The starting design was a 120-residue nanobody against an AbrB/MazE/SpoVT family DNA-binding domain-containing protein from Haloarcula.

Target: MPADSHTMEVRSGQEVTIRPIKPVGEDAVRVDIEADGVWRLDITREGEIADVVTTRDADGTLADRELPEWIDEVTAKFAQF

Starting nanobody: QVQLVESGGGLVQPGGSLRLSCAASGFTVSDYLMSWVRQAPGEGFEWVSSIWGGFVMNDGDSAKGRFTTSRDDAKNTLYLQMSNLQPEDTGVYYCATGGGLSGGSGGTSWGQGTQVTVSS

A model of the two together, with the target as the first chain:
């Protein structure tokens, strides 16, 4: 059954929630990656990050955050969907 | 050949419900991003929802939780369950491959649409 989010454990032991928001063109999806903050990314079906739309800290405030080191585990799931 | 056929539209009173169907042939719907879009009289196209892999994406502002998008892979068919319909939901509803709103380049396919009219 389709769902609005998917939760997975990444190598740091954190639980991460993937929440697709909307399509971007023909081959990408805007998603929120929720962990100890939120990264809003545009990710292709091949698992490439096409854009870093916004990043937010745990308080929900816009923040200048680097992508987490485990992000490749998340993006790899997009080739499986 | 790729074909999308919408059905299930009609005339309903405010507060009513409809289930729209999009029967697909020539490809497997579960392999693609699929979308519902709509066009009200005299207006542009508006994205309603998408389904991709195991995910559903909805336009929360327009639908306000009233629409549910689903897929029956055995029938190769998309559904849009609409509830508590209001006159502003009146329009032609289309299913499409991809996001549905990009300018037609690169393989987006659309159905013919199904009319939804909400009026007392």
């Amino acid at each position: 059954m389709p769902a609005d989010s998917h939760t997975m454990e990444v190598r740091s032991g954190q639980e991460v929630t993937i929440r697709p928001i909307k399509p971007v063109g023909e081959d990408a999806v805007r998603v929120d990656i929720e962990a100890d903050g939120v990264w809003r990314l545009d990710i292709t079906r091949e698992g490439e990050i096409a854009d870093v739309v916004t990043t937010r800290d745990a308080d929900g405030t816009l923040a200048d955050r680097e992508l987490p080191e485990w992000i490749d585990e998340v993006t790899a799931k997009f080739a499986q969907f | 050949q790729v074909q999308l056929v919408e059905s299930g539209g009609g005339l309903v009173q405010p507060g009513g419900s409809l289930r729209l169907s999009c029967a697909a042939s020539g490809f497997t719907v579960s392999d693609y991003l699929m979308s519902w879009v709509r066009q009200a009289p005299g207006e542009g196209f508006e994205w309603v929802s998408s389904i991709w892999g195991g995910f559903v994406m909805n336009d929360g502002d327009s639908a306000k939780g009233r629409f549910t998008t689903s897929r029956d892979d055995a029938k190769n068919t998309l559904y849009l369950q609409m509830s508590n319909l209001q006159p502003e939901d009146t329009g032609v509803y289309y299913c499409a491959t991809g996001g549905g709103l990009s300018g037609g380049s690169g393989g987006t396919s659309w159905g013919q649409g199904t009319q939804v009219t909400v009026s007392s």

Numbering runs sequentially along each chain. CDR2 made most of the interface: W52, F55 and M57 lay against a largely hydrophobic patch, while G54 and V56 paired with the backbone of target A3. Binder L33, W47 and S50 gathered around target P23. All structures and outcomes here are computed predictions, not laboratory measurements.

## Trial 1: Positions 54, 57 and 99

G54T+M57P+G99L replaced the glycine paired with target A3, the methionine covering target P20, I21, K22 and V29, and a CDR3 glycine grazing target P23 and G25. Predicted binding was severely impaired. No reliable pose emerged; proline may have distorted CDR2, though its effect was not isolated.

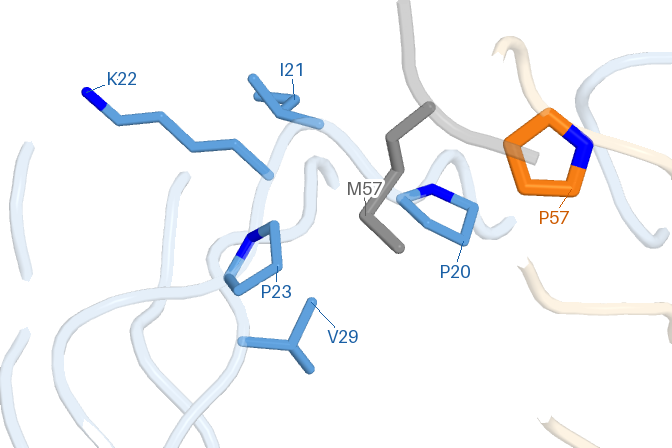
M57P near target P20, I21, K22 and V29, with the old side chain gray, the new one orange and target residues blue. These views use one predicted model apiece and draw its polar contacts as dashes; the description keeps to bonds found in a majority of the models.

## Trial 2: Positions 56 and 58

V56T+N58H changed a valine resting on target P2 and an asparagine without a steady partner. Relative to the running best, it was predicted to bind better, and was carried forward. T56 kept valine's contacts and added hydrogen bonds to target A3 and D4, while H58 brushed D4. Threonine plausibly suits this polar edge by adding a hydroxyl to the same branched shape.

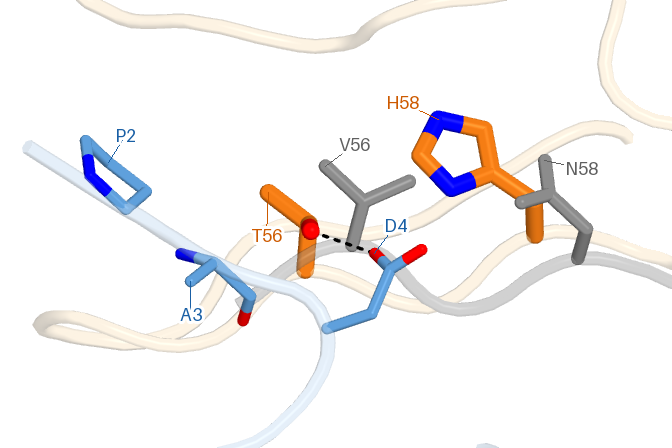
V56T+N58H beside target P2, A3 and D4.

## Trial 3: Positions 31, 54 and 99

Before D31R+G54I+G99S, D31's backbone bonded to target R45, G54's bonded to target A3 and H6, and G99 grazed target P23. The variant was predicted to outperform the running best, and replaced it. I54 added packing on target H6 and S99 on P23, while R31 only skimmed R45. Filling space beside the former glycines probably helped.

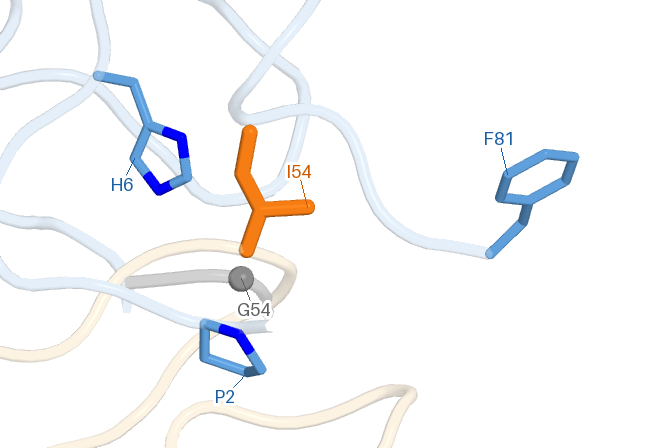
G54I with target P2, H6 and F81.

## Trial 4: Positions 30, 50 and 51

S30Q+S50Y+I51D altered a free serine, a serine brushing target P23, and the isoleucine against target P2. Computed affinity sank far below the running best. The nanobody could not be placed confidently, perhaps because tyrosine crowded target P23 or aspartate put charge in a nonpolar spot.

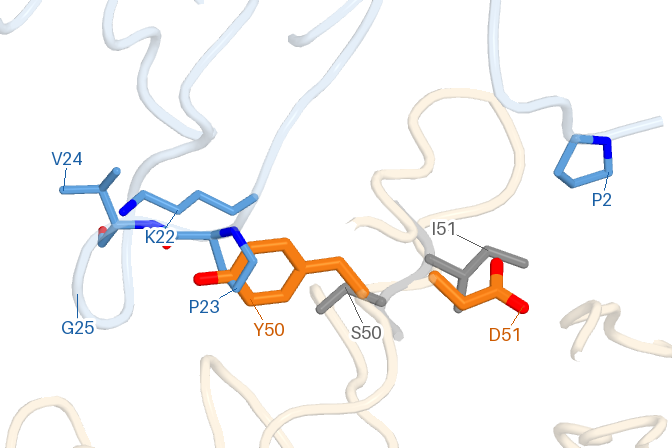
S50Y+I51D laid onto the earlier pose, near target P2, K22 and P23.

## Trial 5: Positions 55 and 102

F55V+S102L removed the ring lying among target H6, I18, P20, K77 and F78, and a serine bonded to target E26. Modelled binding was greatly impaired. There was no dependable pose, but valine is probably too short to span that patch.

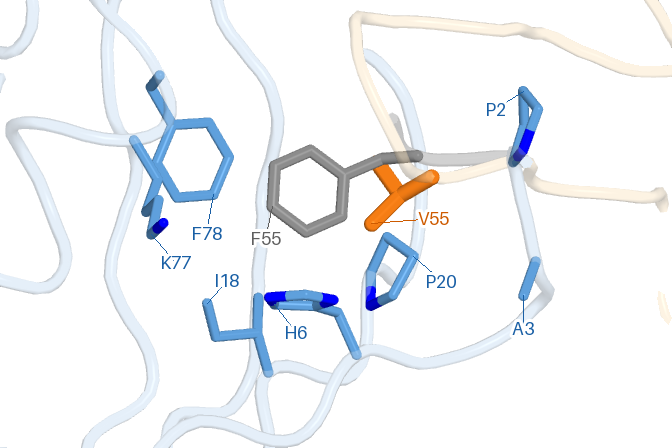
F55V among target H6, I18, P20, K77 and F78.

## Trial 6: Positions 30 and 56

S30G+T56M changed the free serine and the threonine bonded to target A3 and D4. It was expected to bind worse than the running best. G30 grazed target F81. M56 kept the backbone pairing but lost threonine's other hydrogen bonds, and H58 lost its bond to target D4, suggesting that packing could not replace these polar contacts.

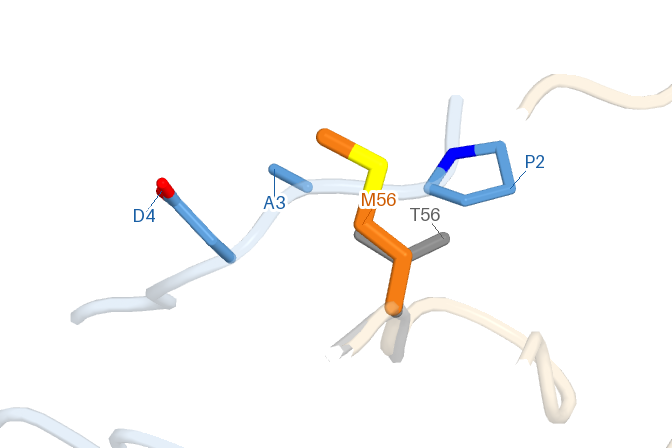
T56M beside target P2, A3 and D4.

## Trial 7: Positions 32 and 33

Y32F+L33D replaced a tyrosine brushing target R45 and the leucine on target P23. The variant was predicted to perform worse than the running best. F32 grazed target Q80, and D33 formed a salt bridge with R45. That ion pair may not have repaid the lost packing and the cost of desolvating a carboxylate.

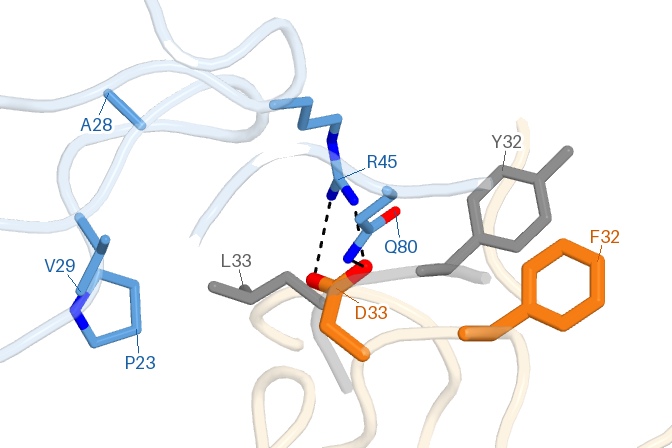
Y32F+L33D with target P23, R45 and Q80.

## Trial 8: Positions 52 and 99

W52Q+S99L exchanged the tryptophan against target V29, T44, R45 and F78, and the serine on target P23. Modelled affinity fell below the running best. L99 still met the proline, but Q52 made only glancing contacts, so losing the broad aromatic face was a likely cause.

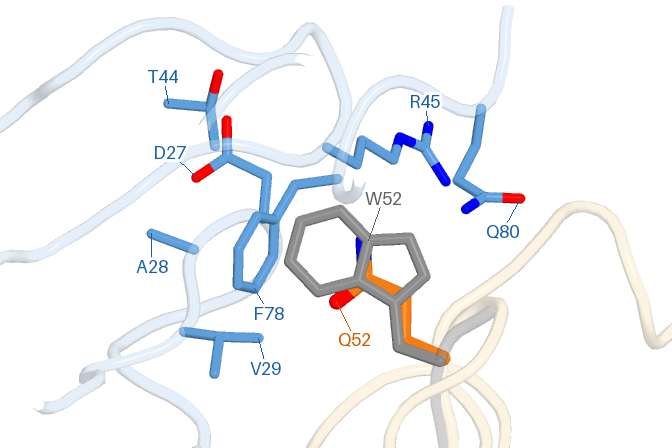
W52Q among target V29, T44, R45 and F78.

## Trial 9: Positions 54 and 99

I54F+S99R enlarged the residues lying on target H6 and P23. Predicted binding was impaired. F54 kept isoleucine's contacts and R99 extended to target V24 and G25, although binder F55 left target K77. These contacts do not clearly explain the decline.

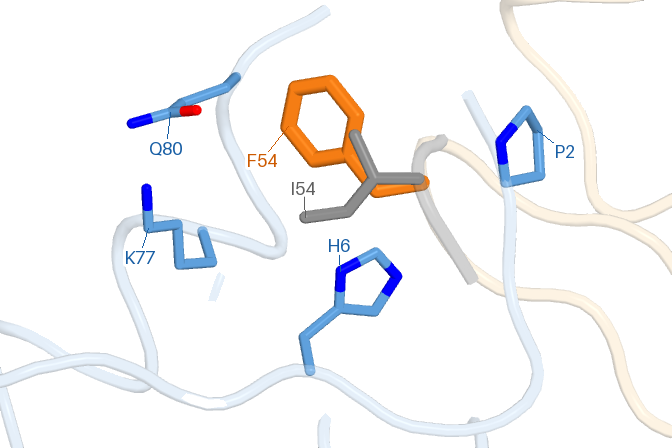
I54F with target P2, H6, K77 and Q80.

## Trial 10: Position 52

W52Y changed only the ring against target V29, T44, R45 and F78. It was predicted to bind about as well as the running best, which stayed. Tyrosine kept most of the packing, reached target F81 and hydrogen-bonded to the R45 and F78 backbones. Either aromatic apparently fills this site.

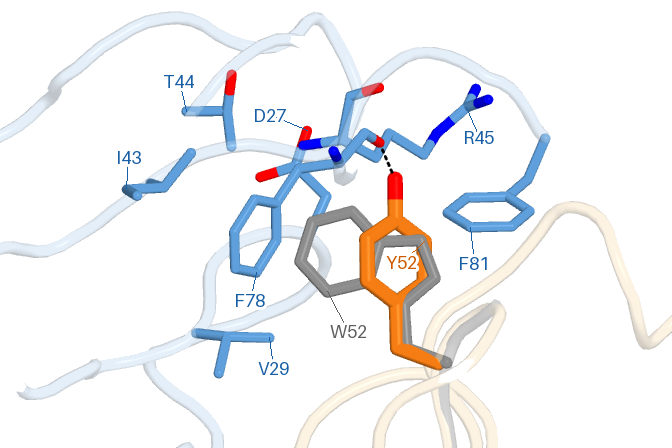
W52Y among target V29, R45, F78 and F81.

## Trial 11: Positions 31 and 56

R31S+T56H replaced the arginine skimming target R45 and the threonine bonded to target A3 and D4. The variant was predicted to perform on par with the running best and was not kept. H56 retained the backbone pairing and a hydrogen bond to target D4, consistent with a preference for polar side chains here.

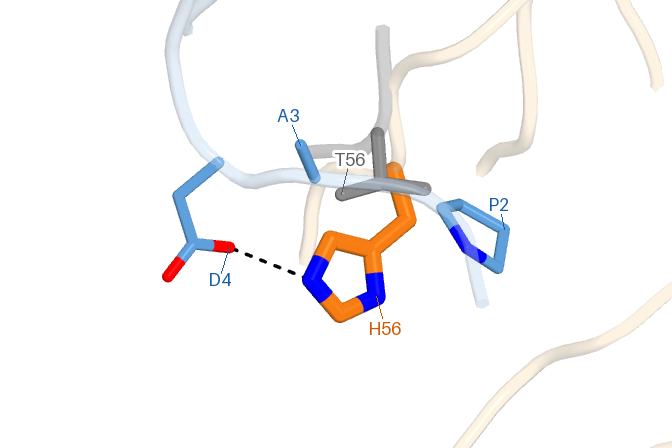
T56H beside target P2, A3 and D4.

## Trial 12: Positions 32, 52 and 55

Y32Q+W52Q+F55Q substituted the tyrosine near target R45 and both CDR2 rings around target F78. Expected affinity dropped far below the running best. No convincing pose remained, presumably because flexible amides cover a hydrophobic surface poorly.

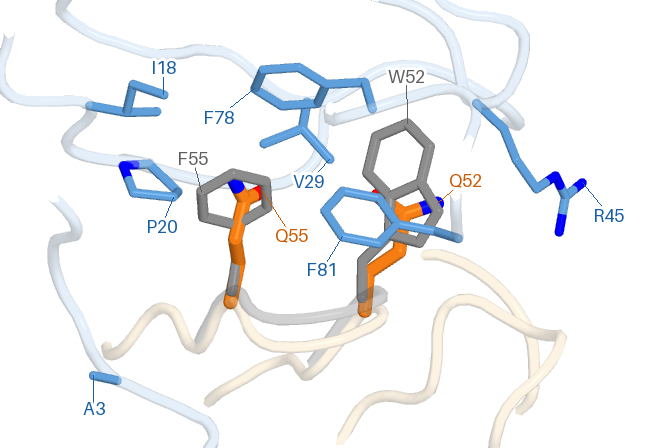
W52Q+F55Q with target I18, P20, V29, R45 and F78.

## Trial 13: Positions 53, 54 and 99

G53K+I54T+S99L changed a glycine grazing target P2 and the residues on target H6 and P23. Computed binding was badly impaired. K53 reached target F81 and L99 spread to E26 and D27, but T54 lost H6 and binder T56 lost a bond to the D4 backbone. The added bulk may have unseated CDR2.

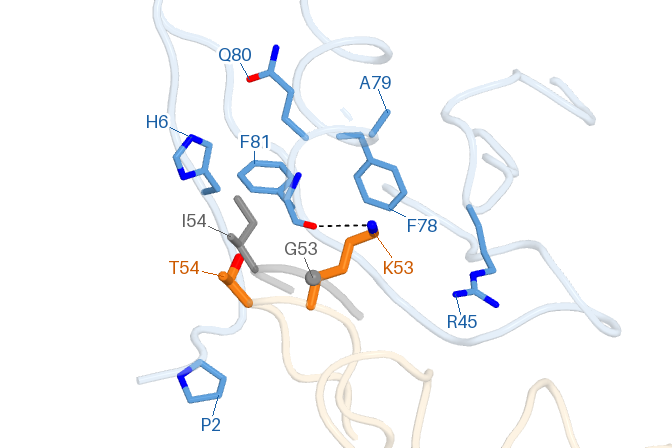
G53K+I54T near target P2, H6 and F81.

## Trial 14: Positions 32, 55 and 99

Y32W+F55P+S99T altered the tyrosine near target R45, the ring over target I18 and P20, and the serine on target P23. It was predicted to bind far worse than the running best. Its placement was uncertain; proline removes both the ring and a backbone NH, and could have disrupted the neighboring pairing with target A3.

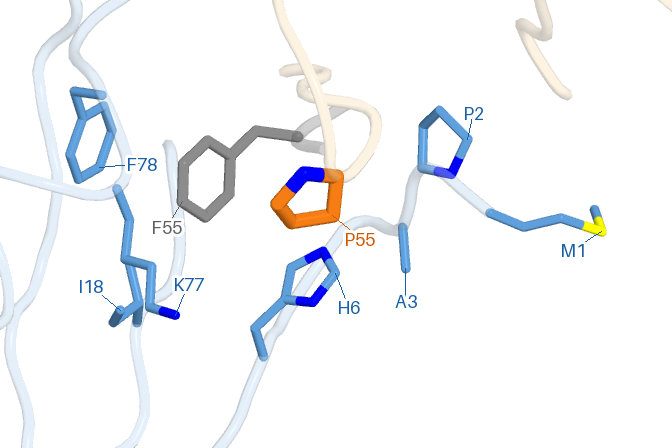
F55P laid onto the earlier pose, near target A3, H6, I18 and F78.

## Trial 15: Positions 33, 104 and 106

L33I+G104N+G106S changed the leucine on target P23 and two CDR3 glycines without steady contacts. The variant was predicted to perform better, and became the running best. I33 lay instead against target D27, A28, V29 and R45, suggesting that its branching fitted better there. N104 and S106 stayed off the interface, though they may have shaped the loop.

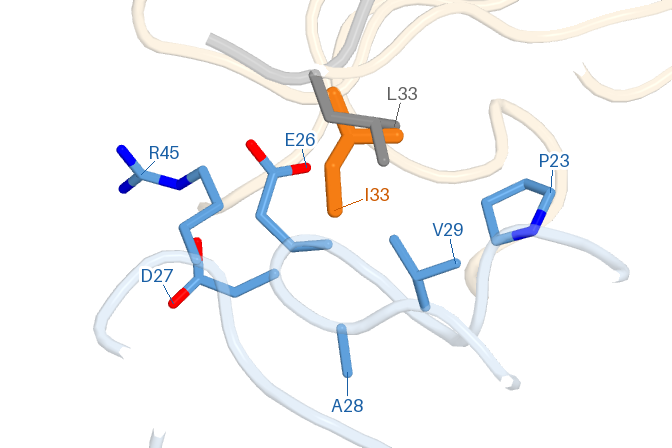
L33I with target P23, D27, A28, V29 and R45.

## Trial 16: Positions 33, 54 and 98

I33L+I54Y+G98K reverted the isoleucine on target D27 through V29, replaced the one on target H6 and F81, and changed a glycine skimming target P23, G25 and E26. Modelled affinity sank far below the running best. L33 returned to target P23, Y54 lost H6, and K98 made only light contact. Binder S99 lost its hydrogen bonds to target G25, perhaps displaced by the adjacent lysine.

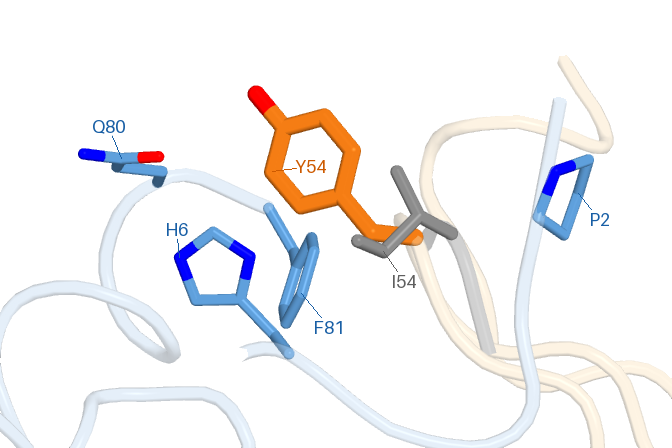
I54Y with target P2, H6, Q80 and F81.

## Trial 17: Positions 33, 53 and 99

I33T+G53S+S99T changed that same CDR1 isoleucine, a glycine grazing target F81, and the serine engaging target P23 and G25. Predicted binding was sharply impaired. S53 bonded to the target K77 backbone, but T33 merely brushed P23, and T99 touched G25 without hydrogen bonding. Those losses probably outweighed the new bond.

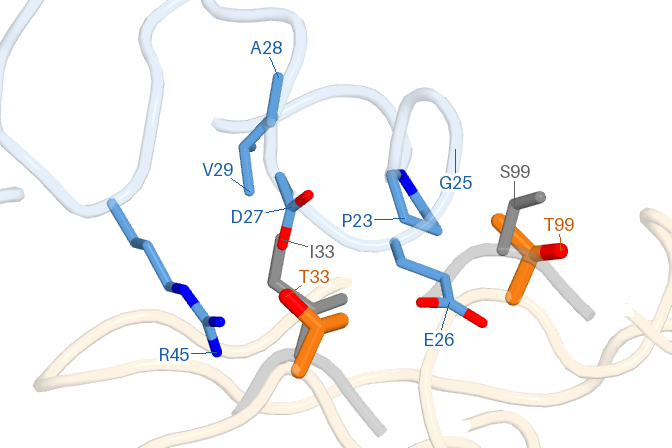
I33T+S99T near target P23, G25, D27, V29 and R45.

## Trial 18: Position 29

V29L lengthened a binder CDR1 residue with no steady target contact. It was predicted to bind better than the running best, and was kept. L29 also stayed off the interface, but W52 gained target F81, F55 regained K77, and I54's backbone again bonded to H6. The effect was presumably indirect, through packing within the nanobody.

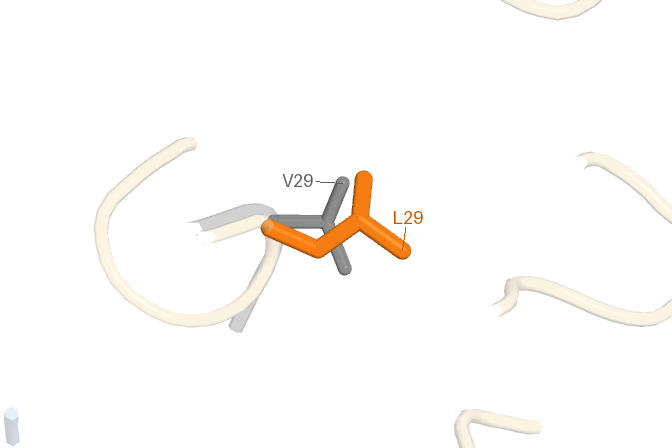
Binder V29L, with no target residue close enough to draw.

## Trial 19: Positions 51, 54 and 105

I51F+I54S+S105H replaced the isoleucines on target P2 and H6 and a free CDR3 serine. The variant was predicted to perform worse than the running best. F51 kept target P2 and H105 found no partner, while S54 lost both packing and hydrogen bonding to target H6, a plausible cause.

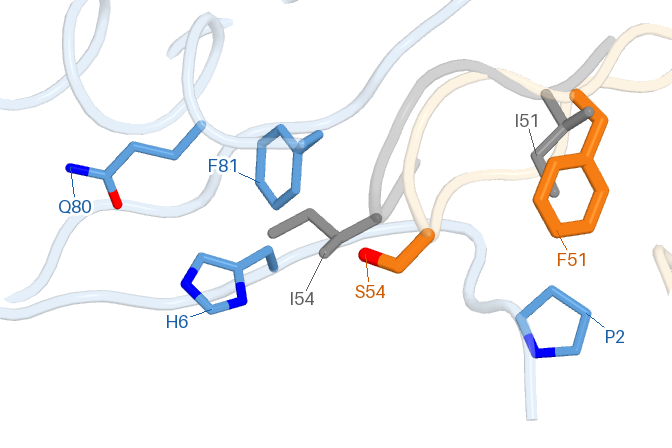
I51F+I54S with target P2, H6, Q80 and F81.

## What the target wants

The best design came from trial 18 and carried V29L+D31R+L33I+G54I+V56T+N58H+G99S+G104N+G106S. It was predicted to bind far better than the start, with a confidently modelled interface.

Final nanobody: QVQLVESGGGLVQPGGSLRLSCAASGFTLSRYIMSWVRQAPGEGFEWVSSIWGIFTMHDGDSAKGRFTTSRDDAKNTLYLQMSNLQPEDTGVYYCATGSGLSGNSSGTSWGQGTQVTVSS

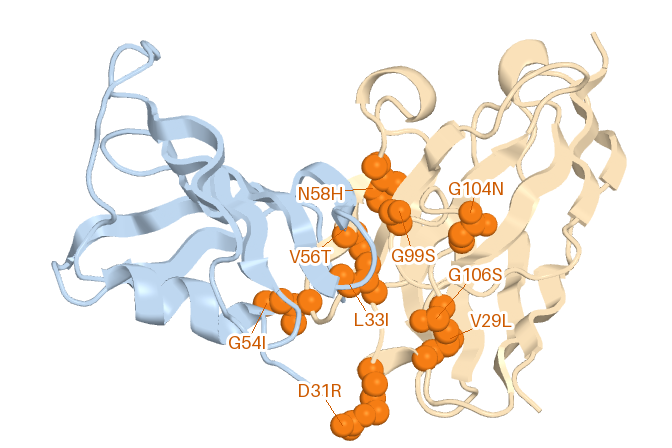
The final complex, target pale blue and binder pale orange, with side chains that differ from the start as orange spheres.

The predictions favor a CDR2 that pairs with the backbone of target A3 and covers the hydrophobic patch. That means tryptophan or tyrosine at binder position 52, isoleucine at 54, phenylalanine at 55, methionine retained at 57, and a hydrogen-bonding threonine or histidine at 56 facing target D4. Outside CDR2, they favor isoleucine at 33 against target D27 through V29, a small serine at 99 beside target P23 and G25, and a supporting leucine at binder position 29.

They disfavor removing the CDR2 rings, putting proline in that loop, placing polar residues at 33 or 54, using aromatics at 54, and enlarging 99. Most of these preferences rest on combined substitutions; only W52Y and V29L were tried alone.